The target is a HicB-like antitoxin domain-containing protein from Pseudomonadota.

Target sequence: MLYPVAIEMGDDEHAYGIIFPDLPNCFSAGDTLDEALNNAHEAAEMYLEDLAERQIPPPQASNLERLQMDPEYHGWSWAIIDVNIEPYCSVQQPQRDER

Starting nanobody, numbered sequentially along the chain: EVQLVESGGGVVQPGGSLRLSCAASGFTDTRGPAYWYRQAAGIERELIASISRGGDTYYVDSVKGRFTISRDNSENTMYLQMNSLRAEDTGLYYCARWEWIYPGGSRRNAPPYKYWGQGTLVTVSS

Structure prediction before any mutation:
Amino acid sequence: MLYPVAIEMGDDEHAYGIIFPDLPNCFSAGDTLDEALNNAHEAAEMYLEDLAERQIPPPQASNLERLQMDPEYHGWSWAIIDVNIEPYCSVQQPQRDER
Amino acid sequence: EVQLVESGGGVVQPGGSLRLSCAASGFTDTRGPAYWYRQAAGIERELIASISRGGDTYYVDSVKGRFTISRDNSENTMYLQMNSLRAEDTGLYYCARWEWIYPGGSRRNAPPYKYWGQGTLVTVSS
């Protein structure tokens, strides 16, 4: 699933910060953009695993263009993180009565 | 210690002007995104203006053309120039800014904090 992320760009004095608008309380940071994005991918996997343990399915991803219109993120940078959600999709099918 | 302190509020007649200031201290990044919010009695706090790291500005329609956000990065101070004030502009005005905290040196799940000032009151009455 392609999750948009909002990026507060860093510099020599400030780390790069990442927020997932569709994954509440899922955050990451890094000293470089590459590090922050790699950390964000790991943070999302941990987040979805925790949800799956609580039988909550992965949230749907929002449309990037709609998120970019949110004035809270005006002037922020954006990326998309592709997360394989299949391991976190809870199998809620009843077991077949196969005796 | 991170702090935001608003000043410049007061009582003004309709059509008048005020200039609000937001002095920041303890922030390591003086160029990060910064915001002005307004809260009228009985209403949720509303984002009315912002300025990005690159200097791009946003205004809510109700203040566009009347309010101007600016900042002086060398003095770590943000401003809101308010002209042609109306009774509906009455409220508490807050500034806000983001900063990330890195607990224990870990950067993987660093929570961001949005810091708020205490607000400055603007009253527009005849």

Nothing here has been assayed; all structures and effects on binding are a model's predictions.

The first mutant makes two replacements in the binder's CDR1, D29T and R31H. D29 rests against target H14, close to the like charge of E8, and R31 forms a salt bridge with target D11. Incorporating the pair is predicted to reduce affinity, so the starting design remains the incumbent. The mutant cannot be placed reliably, though histidine, being mostly neutral, would be a poor partner for D11.

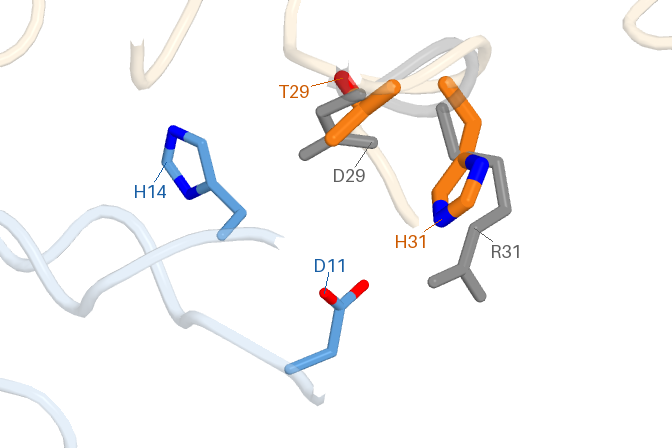
R31H and D29T are laid onto the earlier pose near target D11 and H14, with old side chains gray, new ones orange and target residues blue. Only one of the repeated predictions is pictured each time, with dashes for its possible hydrogen bonds; some don't hold up in repeat predictions, and the text doesn't count them.

W98R, W100S and K114T alter CDR3. W98 covers target I19 and W76, W100 lies on target E8, G17 and I19, and K114 pairs with target E72. In the model, the combination probably impairs binding severely. No dependable pose emerges; removing two aromatic rings and a salt bridge may leave too little to hold the loop.

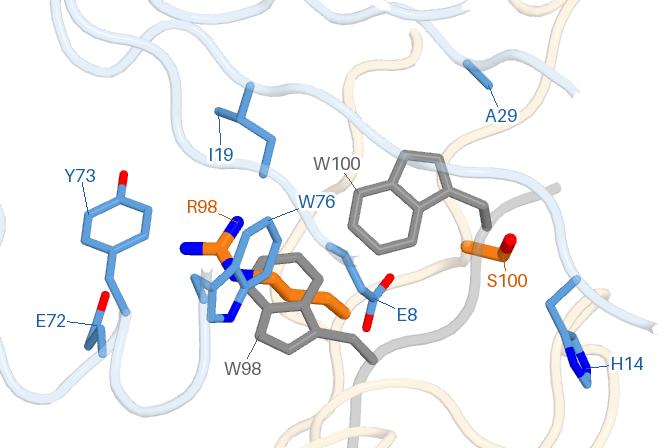
W100S and W98R are shown with target E8, I19, E72 and W76.

W98R now joins R31S and, in CDR2, T57I. The old residues meet target I19 and W76 (W98), bridge to D11 (R31) and graze H74 (T57). The trio appears beneficial to predicted binding and becomes the incumbent. R98 forms a salt bridge with target E8 while still contacting W76, I57 makes a backbone hydrogen bond to target H74, and S31 just reaches target H14. A positive partner for E8 is a plausible gain, but no replacement is isolated. The result suggests that the previous loss owes more to W100S or K114T.

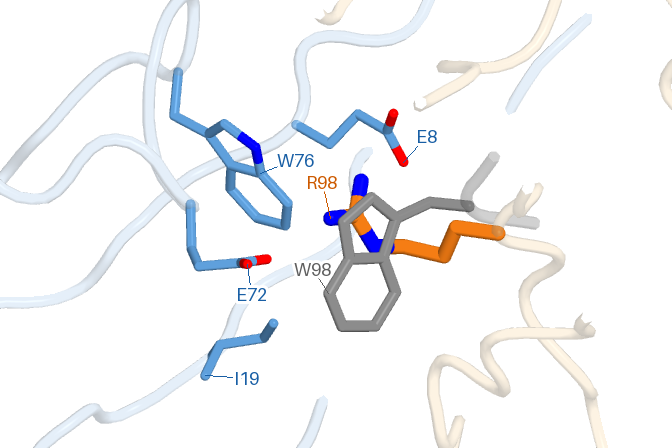
W98R is shown among target E8, I19, E72 and W76.

R107Q and R108S remove two CDR3 charges. R107 lies along target A15, A29 and G30, shares a backbone hydrogen bond with A29 and bridges to D31, while R108 pairs with E42 on a target helix. The replacements likely make a much looser binder than the incumbent, as modelled. Q107 holds no lasting contact and S108 only brushes target F27, suggesting that this acidic region needs positive partners.

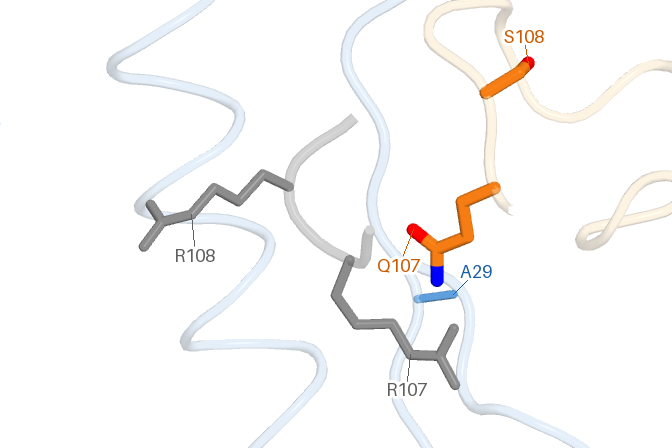
R107Q and R108S are shown near target A29, with the old binder laid onto the new pose.

D29S and R98H replace the aspartate that hydrogen-bonds to target H14 and the arginine that engages target E8 and W76. Incorporating both is expected to reduce affinity sharply. The pose is unresolved, but a shorter, mostly neutral histidine would struggle to keep the E8 salt bridge.

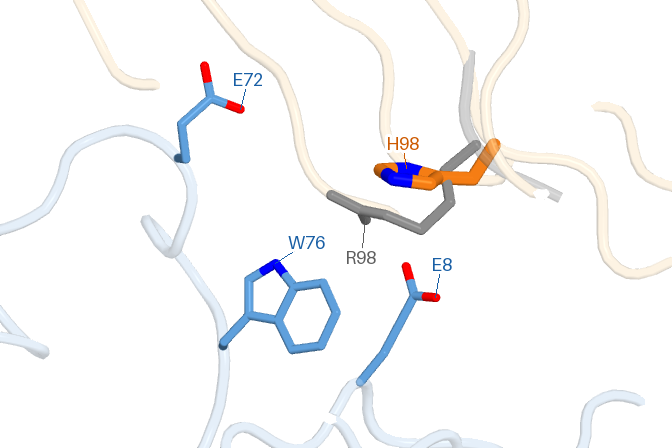
R98H is laid onto the earlier pose beside target E8, E72 and W76.

Y102D changes a CDR3 tyrosine that skims target A15 and A29, and R107K changes the arginine reaching across target A29 to D31. The computed result is that they probably impair binding. D102 finds no stable partner, and K107 retains only target A15. Positive charge alone may be insufficient at 107, although adding an aspartate near an acidic surface could also hurt.

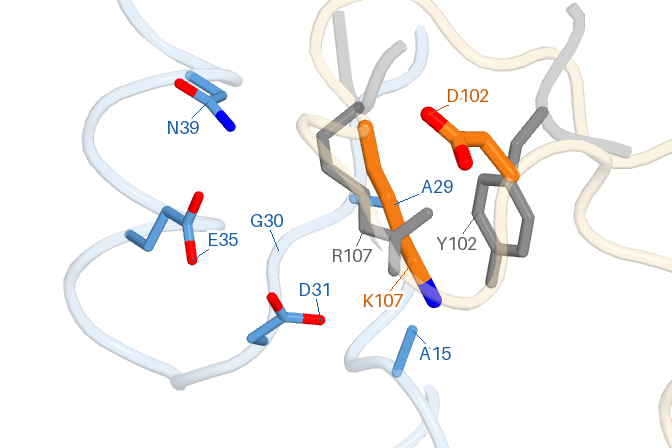
R107K and Y102D are shown with target A15, A29, G30 and D31.

S31N and P33N lie in CDR1, where S31 lightly touches target H14 and P33 sits against target E8. Together they appear detrimental to modelled binding. N33 gains a hydrogen bond to E8, while N31 has no persistent contact. The contacts do not readily explain the loss; proline's restraint on the loop may matter.

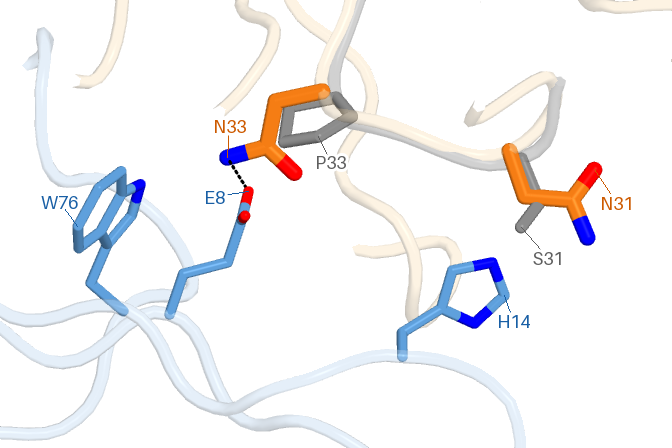
P33N and S31N are shown with target E8, H14 and W76.

Y35H changes a CDR1 residue with no steady contact in the incumbent, and R108K changes the partner of target E42. By prediction, the pair likely makes a tighter binder, and it becomes the incumbent. K108 keeps the salt bridge and adds contact with target N39, while H35 stays unengaged. Elsewhere, binder R53 gains a hydrogen bond to the backbone of target M9, and Y102 settles onto target A15. Lysine may fit the helix better, though an indirect effect of H35 is possible.

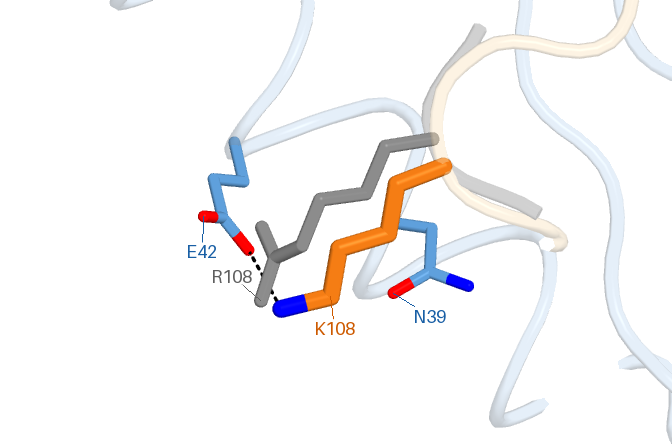
R108K is shown beside target N39 and E42.

Y102W enlarges the ring resting on target A15 and A29, and A110E replaces a CDR3 alanine just within reach of target F27, S28 and A29. Incorporating them is predicted to reduce affinity greatly. Without a trustworthy pose, crowding and the added negative charge are only candidate explanations.

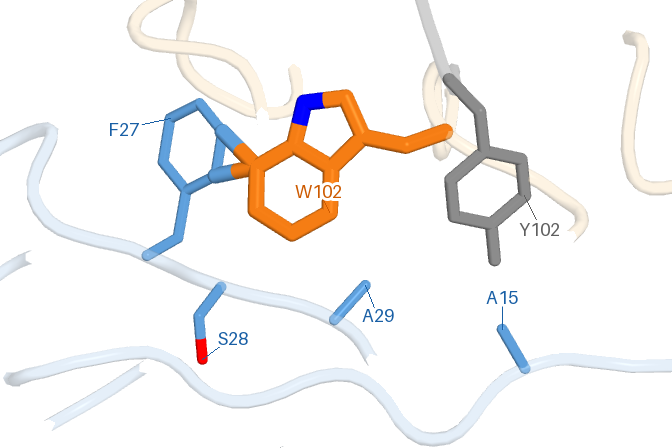
Y102W is shown with target A15, F27, S28 and A29.

R53M in CDR2 comes with P111G in CDR3. R53 bridges to target E8 and hydrogen-bonds to H14 and the M9 backbone, while P111 leans on target F27. This mutant probably impairs binding badly, according to the model. M53 contacts E8 and H14 without those polar bonds, G111 scarcely reaches F27, and binder W100 loses its packing against target E8 and W76. Lost bonds and a more flexible loop could both contribute.

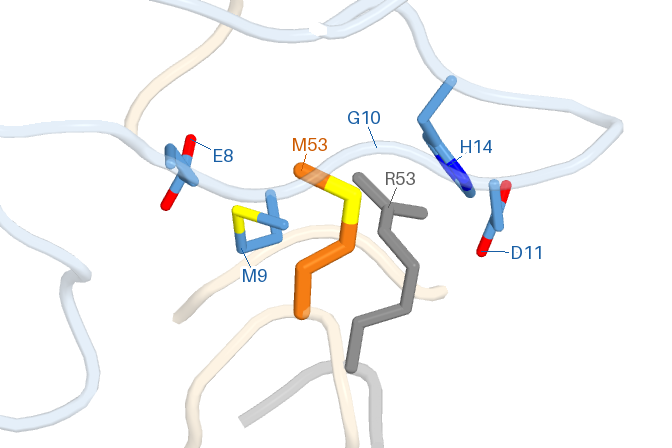
R53M is shown with target E8, M9 and H14.

R53Q and K108S neutralize the same arginine and the lysine that meets target N39 and E42. They appear highly detrimental to predicted binding. The model settles on no clear arrangement, but neither new residue can form a salt bridge, which may weaken two separate parts of the interface.

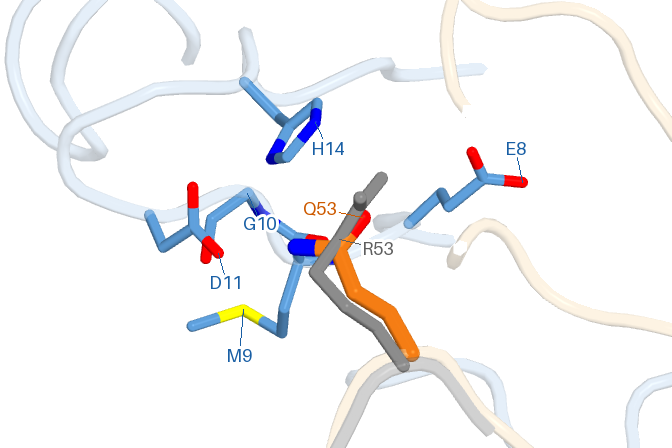
R53Q is laid onto the earlier pose near target E8, M9 and H14.

D29T is combined with W100L. D29 hydrogen-bonds to target H14, while W100 hydrogen-bonds to target E8 and spreads over G17, I18, I19 and W76. The expected result is a far looser binder than the incumbent. Its placement is uncertain, but leucine offers neither the breadth of the indole ring nor its hydrogen-bond donor, a shortfall shared by the earlier serine.

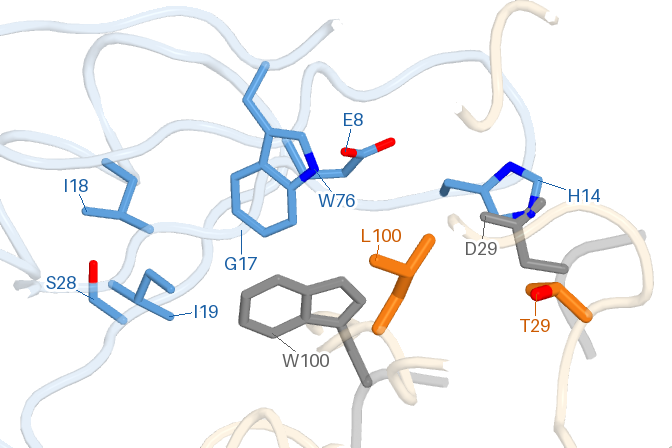
W100L and D29T are shown with target E8, H14, I19 and W76.

R53L and Y102V put aliphatic side chains where R53 bonds to target E8, M9 and H14 and Y102 covers target A15 and A29. Incorporating the two is computed to reduce affinity steeply. No credible pose results. Leucine cannot reproduce arginine's polar bonds, and valine may be too short to replace the ring.

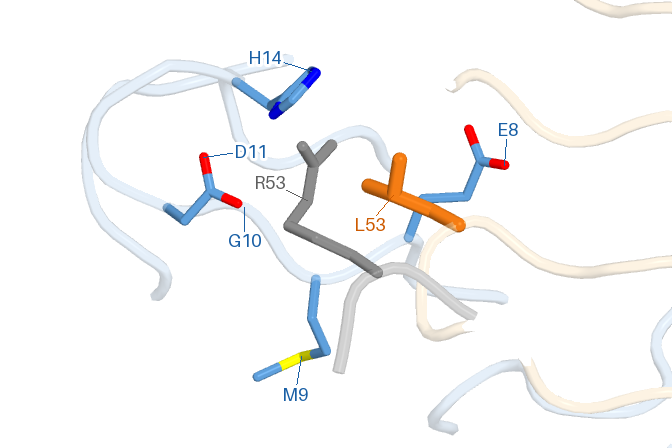
R53L is shown beside target E8, M9 and H14.

R107K is paired with A110M. R107 spans target A15, A29, G30 and D31, and A110 grazes target F27, S28 and A29. In the prediction, these replacements probably impair binding heavily. The new contacts cannot be assigned. Lysine may again fail to mimic arginine, and methionine may be too bulky so near the target strand.

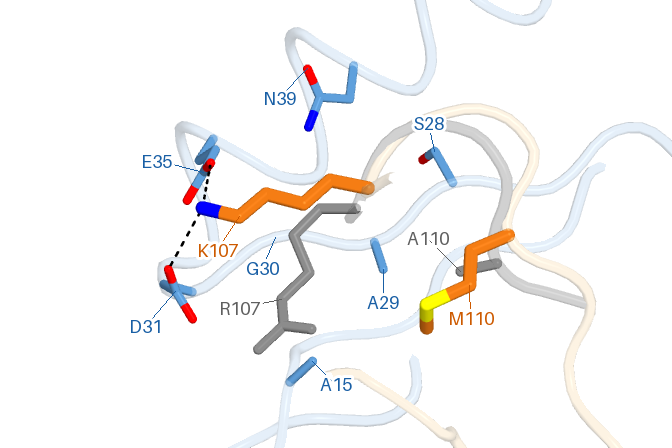
R107K and A110M are shown with target A15, S28, A29 and D31.

P33R and P111R replace prolines lying against target E8 and F27, respectively. The pair appears beneficial to computed binding and is carried forward as the incumbent. R33 rests on target H74, while R111 hardly contacts F27. Binder D56 gains a hydrogen bond to H74, and S31 and P112 settle against target H14 and I19, although R53 loses its bridge to E8. Shifted loops or added positive charge near an acidic target may explain the gain; neither new arginine forms a salt bridge.

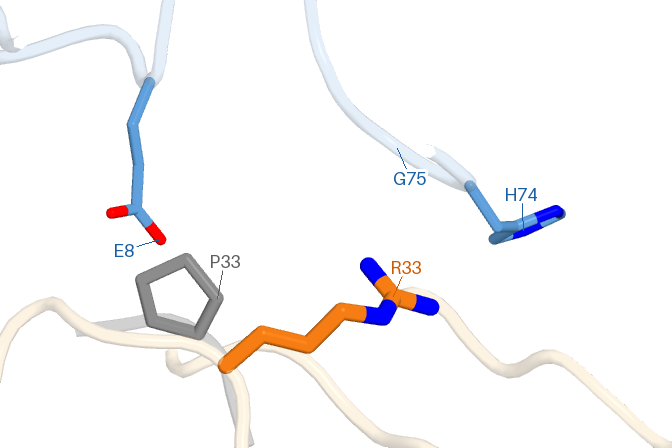
P33R is shown with target E8, H74 and G75.

S31Y enlarges the residue against target H14, and R107S shortens the one running along target A15, A29 and G30 to D31. As modelled, they likely make the nanobody a much looser binder. Y31 still meets H14, and S107 keeps its contact and backbone bond with A29 but loses A15, G30 and D31. This points to the arginine side chain as an important part of the grip.

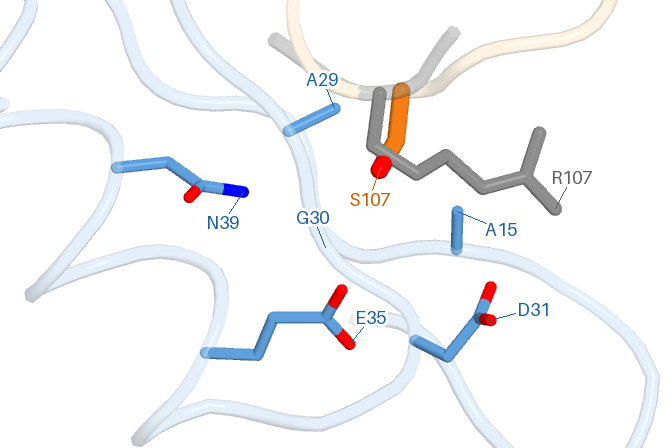
R107S is shown with target A15, A29, G30 and D31.

R33N and K108S replace the residues contacting target H74 and the helical N39 and E42, respectively. Incorporating them is predicted to reduce affinity. N33 hydrogen-bonds to target E8, S108 only skims target F27 and N39, and binder D56 loses its bond to H74. Binder R53 regains hydrogen bonds to target M9 and H14, apparently too little to offset the losses at E42 and H74.

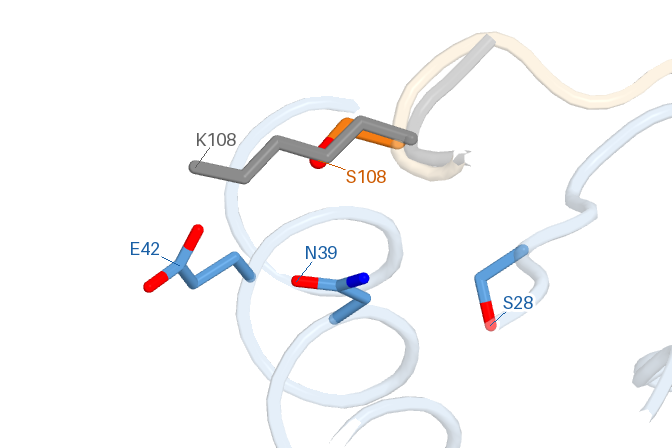
K108S is shown with target S28, N39 and E42.

S31F changes the serine on target H14, and Y58L changes a CDR2 tyrosine lying on target P71 and H74. The model indicates that they probably impair binding. F31 makes no lasting contact, whereas L58 keeps both neighbors. Phenylalanine may fit poorly beside H14, or leucine may cover the target loop less well.

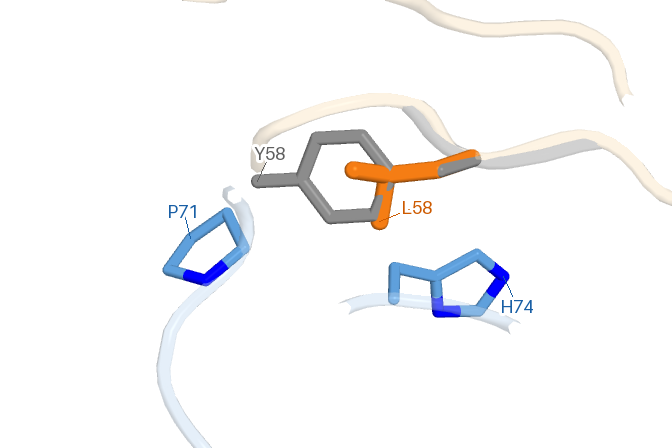
Y58L is shown against target P71 and H74.

The best design overall carries R31S, P33R, Y35H, T57I, W98R, R108K and P111R. It is predicted to bind far better than the start, with a confidently modelled interface.

Final sequence: EVQLVESGGGVVQPGGSLRLSCAASGFTDTSGRAHWYRQAAGIERELIASISRGGDIYYVDSVKGRFTISRDNSENTMYLQMNSLRAEDTGLYYCARREWIYPGGSRKNARPYKYWGQGTLVTVSS

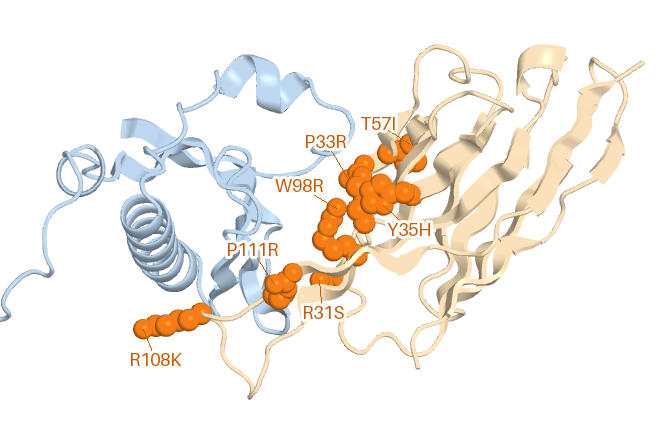
The whole complex is shown with the target pale blue, the binder pale orange and side chains that differ from the start as orange spheres.

The predictions favor a binder that meets this target's acidic residues with positive side chains: R98 for target E8, R107 for D31, K108 for E42 and K114 for E72. Position 107 seems to need arginine specifically, while either lysine or arginine makes the bridge at 108. Among these charges, the favored design keeps a broad W100 over target G17 to I19, Y102 on target A15 and P112 on target I19 and F27. Binder R33, Y37, L47, D56 and Y58 hold the target loop from P71 to H74 through packing and hydrogen bonds, and a small serine at 31 suits target H14.

The predictions argue against neutralizing binder positions 107 or 108, shrinking W100, replacing Y102 or enlarging A110. Every mutant lacking R53 also fares far worse, although that residue is not among the final design's main contacts. Because all replacements come in combination, these preferences for single positions remain inferences.